The target is a gliding motility-associated C-terminal domain-containing protein from Sphingobacteriales.

Target sequence: MTGGIANAFTPNGDGINDYWKIKGIENYTNGTVSVFTRDGRQVYQSKGYAVPFDGTFNGKQLPAGVYYYVIDLKSCNLISGNVTILR

Starting nanobody, numbered sequentially along the chain: QVQLQESGGGLVQPGGSLRLSCAASGSSFHIVEMGWYRQAPGKQREQVATIDSNGRTDYADSVKGRFTISRDNAKNTVYLQMNSLKPEDTAVYYCNALFIDRGLRLGESWGQGTQVTVSS

Every structure and effect described here comes from a computer prediction of the interface, and none is measured.

## Positions 30, 52 and 56

What happens when the binder changes H to S at position 30, D to N at 52 and R to N at 56?

The combination is predicted to be very harmful, so the starting design remains the current lead. There, H30 in CDR1 rests against target L78 and hydrogen bonds to target S80, while D52 and R56 in CDR2 only graze the target. Serine may be too short to replace the histidine ring, but the new design cannot be placed reliably and no single change can be blamed.

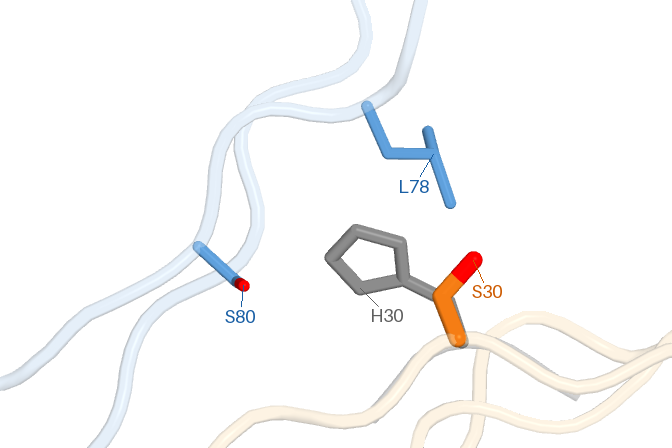
H to S at position 30 beside target L78 and S80, with the old side chain gray, the new one orange and target residues blue. Throughout, dashed lines are the polar contacts of just the one model drawn; the text goes by what most predictions agree on, which may be fewer bonds.

## Position 104

How does L to E at position 104, in CDR3, fare?

It is predicted to be harmful and is dropped. The binder's leucine makes a nonpolar contact with target L78. The glutamate design has no dependable pose, but a plausible cost is putting a charge, which prefers water, beside that greasy side chain.

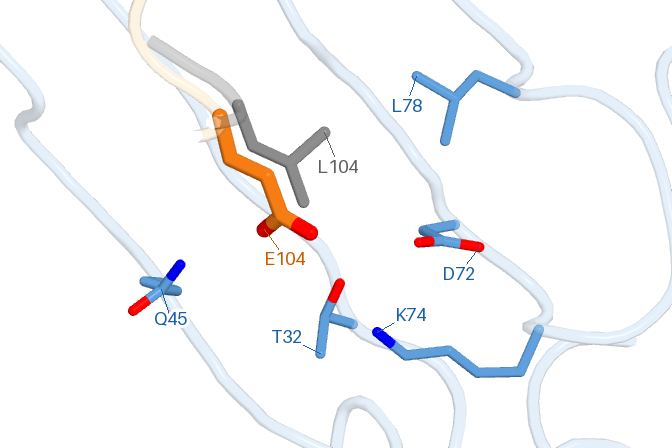
L to E at position 104, with target T32, Q45, D72, K74 and L78.

## Positions 104 and 105

What about L to K at position 104, with R to G at 105?

This pair is also predicted to be harmful. Lysine gives up the contact with target L78 and finds no lasting partner, while glycine brushes target F36 as the arginine does. Position 104 may dislike charge of either sign, though glycine could also loosen the loop.

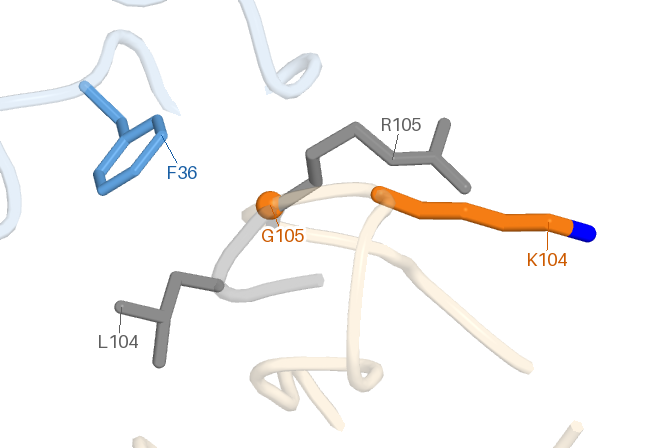
L to K at position 104 and R to G at 105 near target F36, with the old binder laid onto the new pose.

## Positions 33, 104 and 108

What follows from E to Y at position 33, L to Y at 104 and E to W at 108?

Together they are predicted to be very harmful. In the current lead, E33 and E108 both form salt bridges with target R38, and aromatic rings cannot supply their negative charge. That loss is a likely cause, although the new pose is uncertain and the change at 104 may contribute.

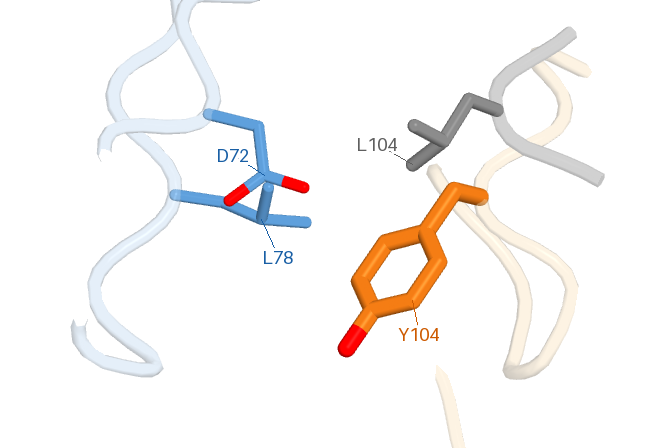
L to Y at position 104 near target D72 and L78, with the variant laid onto the earlier design's pose.

## Positions 100 and 104

How does the binder respond to I to H at position 100 and L to F at 104?

The pair is predicted to be harmless, but brings no gain and is not kept. Histidine preserves the isoleucine's contact with target V70 and adds target F36. Phenylalanine leaves target L78 and only skims target F36, G40 and Q42. Elsewhere, the binder gains contacts with target Y68 and N82, while its L106 loses target R38. The contact between position 104 and target L78 therefore seems dispensable when others compensate.

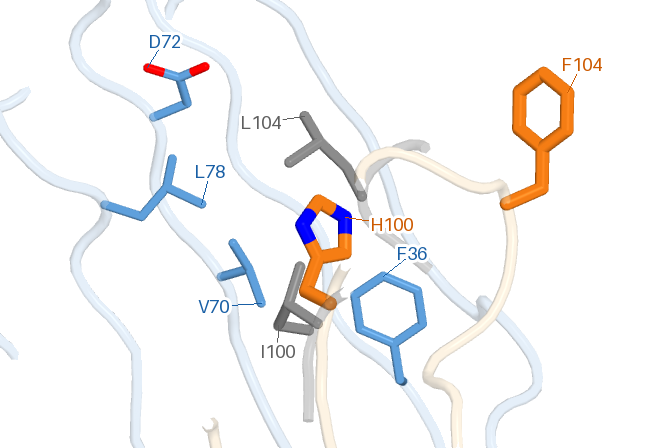
I to H at position 100 and L to F at 104, with target F36, V70, D72 and L78.

## Position 96

What does N to S at position 96 do?

This change is predicted to be harmful. The binder's asparagine hydrogen bonds to target R38, which the shorter serine hardly reaches. A new bond from binder R56 to the backbone of target N82 apparently does not make up for it.

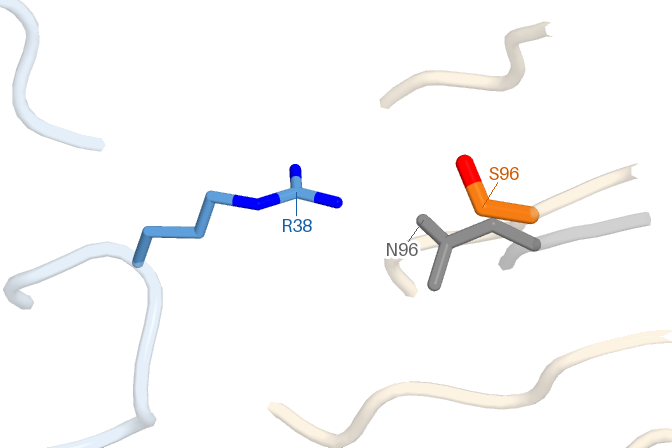
N to S at position 96, beside target R38.

## Position 102

What is the effect of R to S at position 102, in CDR3?

It is predicted to be helpful, and this design becomes the current lead. Neither residue holds a consistent contact with the target, so the contacts do not explain the gain.

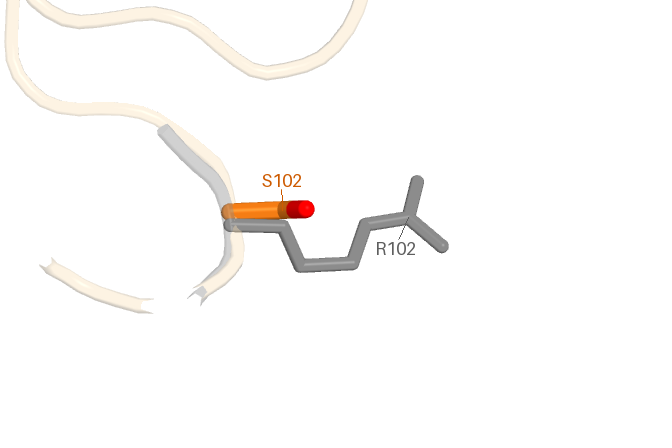
R to S at position 102, with no target residue close enough to draw.

## Positions 53, 98 and 106

How do S to Y at position 53, L to I at 98 and L to F at 106 work together?

The set is predicted to be very harmful and is discarded. Binder S53 hydrogen bonds to both the side chain and backbone of target S80. Binder L98 lies against target R38 and Y68, and binder L106 meets those two plus target F36 and G40. Larger or differently branched side chains may not fit these sites, but no reliable pose emerges to show it.

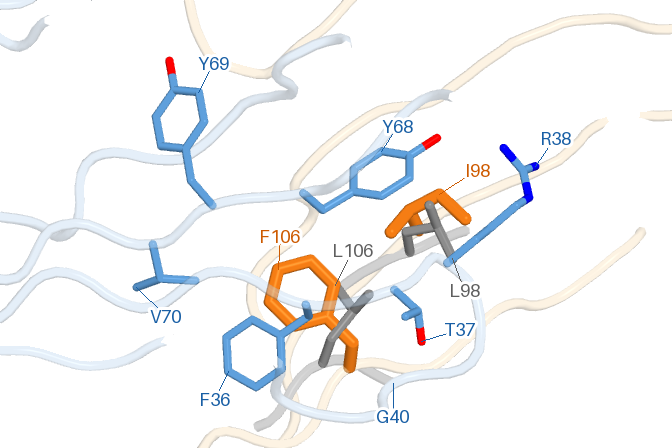
L to F at position 106 and L to I at 98, with target residues including F36, R38, G40 and Y68.

## Position 31

What comes of I to D at position 31, in CDR1?

The swap is predicted to be very harmful. Both residues only graze target S80, yet with aspartate, binder V32 loses its packing against that serine and binder S53 loses its bond to the serine's backbone. The isoleucine may act indirectly, holding the neighboring loops in shape.

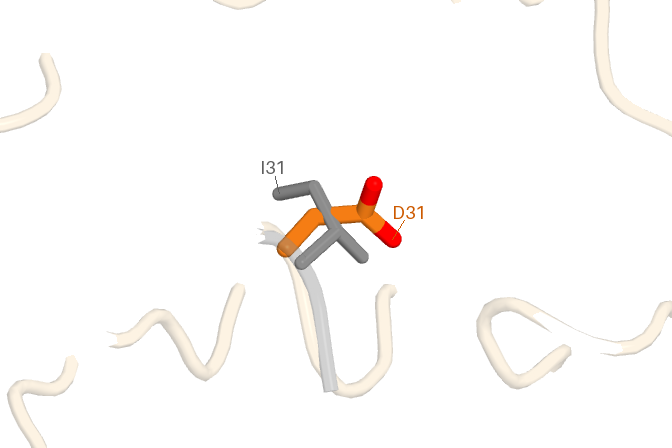
I to D at position 31, with no target residue near enough to show.

## Positions 53 and 107

Where do S to N at position 53 and G to H at 107 take the design?

They are predicted to be helpful, and both join S102 in the current lead. Asparagine keeps a hydrogen bond to target S80 but lacks the serine's bond to its backbone. Position 107 has no lasting target contact before or after. These contacts leave the gain unexplained, and neither change can take the credit alone.

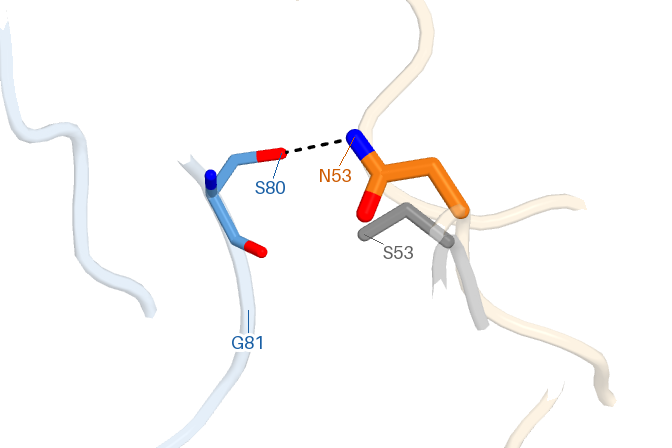
S to N at position 53, beside target S80 and G81.

## Position 54

What if CDR2 takes N to Q at position 54?

The change is predicted to be harmless, leaving the current lead in place. The longer glutamine loses the asparagine's bond to the backbone of target S80 and only brushes target Y69 and S80. Binder N53 picks up a bond to that backbone and binder V32 gains contact with target G81, which may balance the loss.

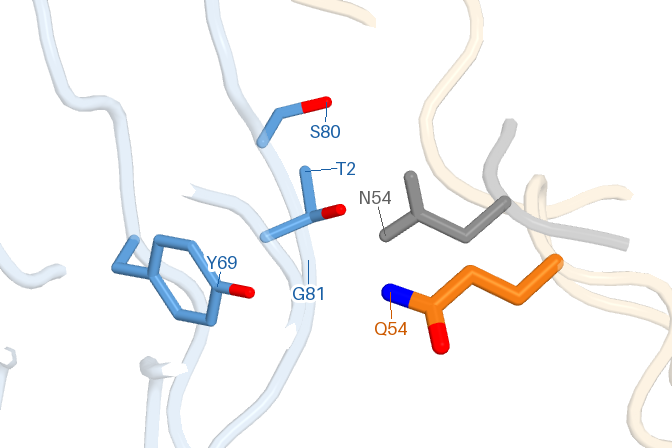
N to Q at position 54, with target T2, Y69, S80 and G81.

## Positions 53, 54 and 99

How does N to Q at position 54 fare alongside N to S at 53 and F to Y at 99?

This combination is predicted to be helpful, and all three changes enter the current lead. The restored S53 again bonds to the side chain and backbone of target S80. Q54 now keeps the asparagine's backbone bond and adds a hydrogen bond to target Y69. Position 99 has no steady target partner either way, and binder L106 loses contact with target Y68. Glutamine may work better next to the small serine, though a contribution from Y99 cannot be excluded.

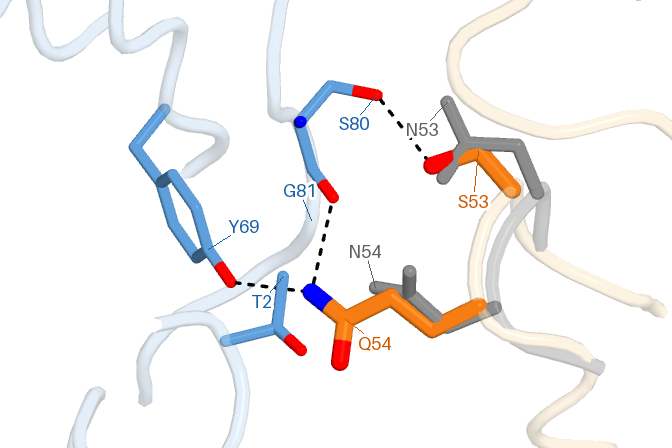
N to Q at position 54 and N to S at 53, with target T2, Y69, S80 and G81.

## Positions 30, 56 and 103

What results from H to R at position 30, R to G at 56 and G to R at 103?

The three are predicted to be harmful together. R30 still lies against target L78 but lacks the histidine's bond to target S80. G56 loses the arginine's bond to target N7, and position 103 stays without a partner. Binder V32, S53 and Q54 each lose a contact with target S80 too. These losses seem to outweigh new packing against target F36 and Y68.

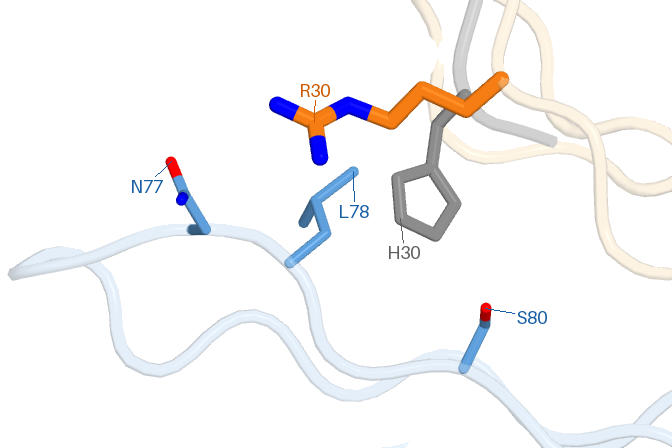
H to R at position 30, with target N77, L78 and S80.

## Position 106

What happens with L to I at position 106?

It is predicted to be very harmful. Leucine fits against target F36, R38 and G40, whereas isoleucine keeps F36 and trades the other two for target Y68 and V70. The side chains are equal in size and both nonpolar, so shape is the likely issue: isoleucine branches closer to the backbone.

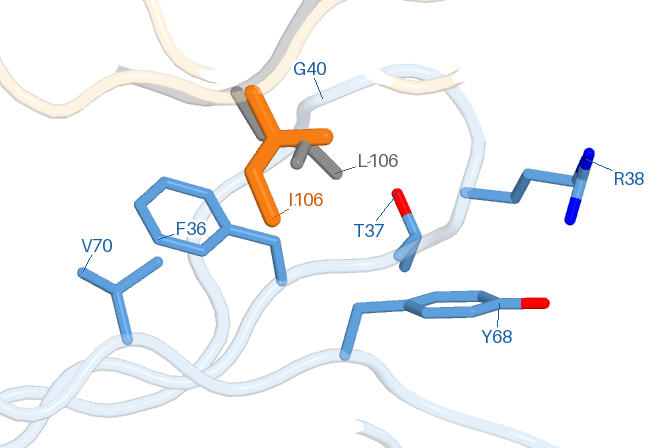
L to I at position 106, with target F36, T37, R38, G40, Y68 and V70.

## Positions 56, 100 and 106

What about R to L at position 56, I to A at 100 and L to D at 106?

These changes are predicted to be very harmful, and the binder's placement becomes uncertain. Leucine cannot make the arginine's bond to target N7, alanine offers target V70 less surface than isoleucine, and aspartate brings charge to where leucine meets target F36. Any of these could contribute.

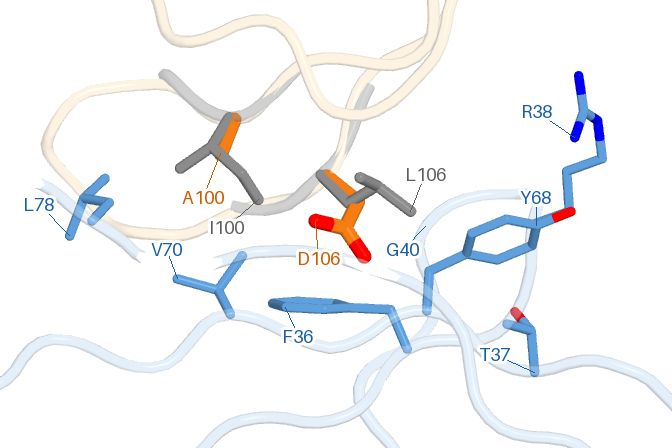
L to D at position 106 and I to A at 100 near target F36, R38, Y68 and V70, with the variant laid onto the earlier design's pose.

## Positions 56 and 96

How does the binder take R to N at position 56 with N to S at 96?

The pair is predicted to be harmful. The shorter side chains lose the hydrogen bonds to target N7 and R38, respectively. Serine at 96 is already unfavorable alone in the starting design, so the cost of the change at 56 remains unclear.

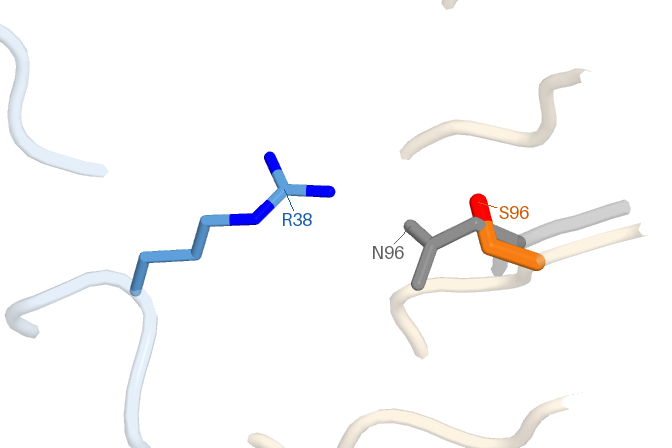
N to S at position 96, next to target R38.

## Positions 54, 102 and 107

What do Q to N at position 54, S to R at 102 and H to Y at 107 do?

They are predicted to be harmful and are not kept. Asparagine retains the bond to the backbone of target S80 but loses the one to target Y69. Positions 102 and 107 make no steady target contact in either design. The lost bond may matter, but so may undoing the earlier helpful change at 102.

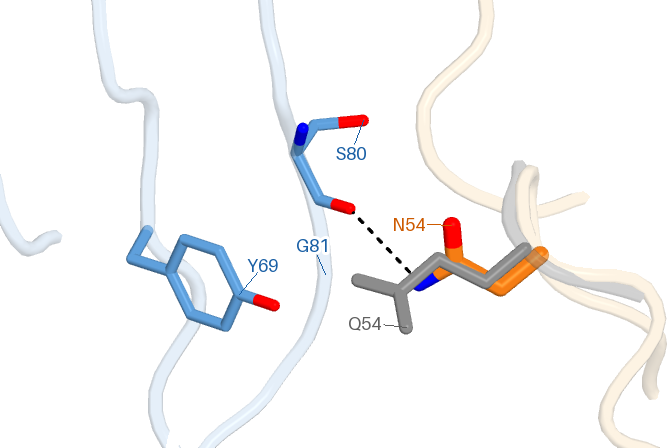
Q to N at position 54, with target Y69, S80 and G81.

## Positions 98 and 105

What follows from L to K at position 98 and R to I at 105?

This pair is predicted to be very harmful, and no trustworthy pose results. Binder L98 rests on target R38 and Y68, while binder R105 only skims target F36, G40 and Q42. Lysine would put a positive charge beside target R38, so repulsion is a reasonable guess, though the two changes are not separated.

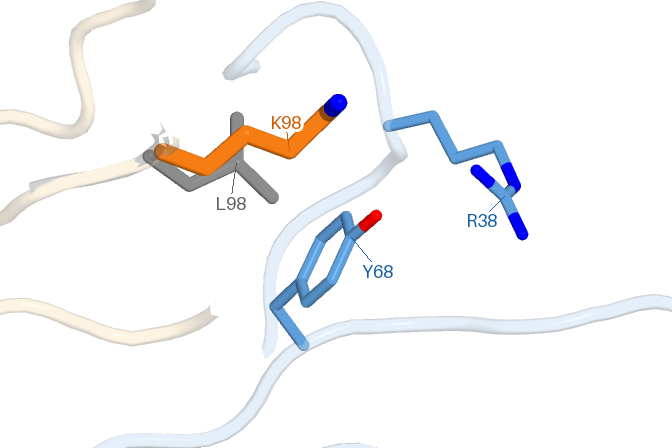
L to K at position 98, with target R38 and Y68.

## The resulting design

Which design comes out best overall?

It is the one carrying N to Q at position 54, F to Y at 99, R to S at 102 and G to H at 107, with position 53 back to its original serine. Relative to the start, these changes together are predicted to be very helpful, although the modelled interface is only moderately confident.

Its sequence is: QVQLQESGGGLVQPGGSLRLSCAASGSSFHIVEMGWYRQAPGKQREQVATIDSQGRTDYADSVKGRFTISRDNAKNTVYLQMNSLKPEDTAVYYCNALYIDSGLRLHESWGQGTQVTVSS

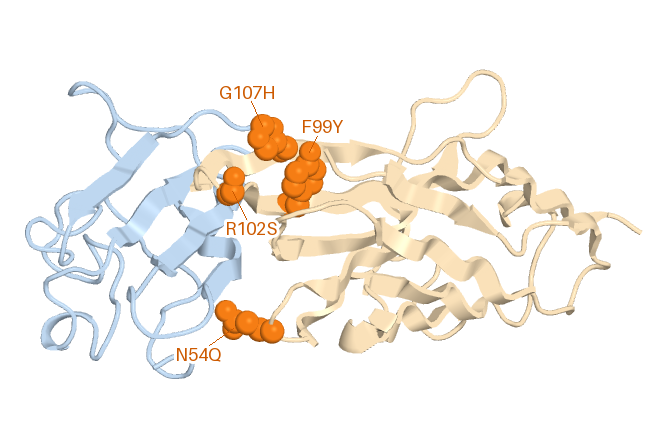
The whole final complex, with the target pale blue, the binder pale orange and side chains that differ from the start as orange spheres.

## The target's preferences

What does this target want from a binder?

The predictions favor surrounding target R38 with salt bridges from binder E33 and E108 and hydrogen bonds from framework Y37 and CDR3 N96. They also favor nonpolar packing from CDR3: L98 on target R38 and Y68, I100 on target V70, L104 on target L78, and specifically leucine at 106 on target F36, R38 and G40. Positions 100 and 104 have some latitude, tolerating histidine and phenylalanine as a pair.

Around target S80, the favored binder has H30 and V32, with I31 apparently in support, and hydrogen bonding side chains in CDR2: S53 paired with Q54, which also reaches target Y69, and R56 reaching target N7. Serine is preferred to arginine at binder position 102 for reasons the contacts do not show.

The predictions argue against aspartate at binder position 31, serine at 96, charge at 104 and isoleucine at 106. Less directly, because the changes come in groups, they also discourage replacing H30, putting lysine at 98 or removing the glutamates that face target R38.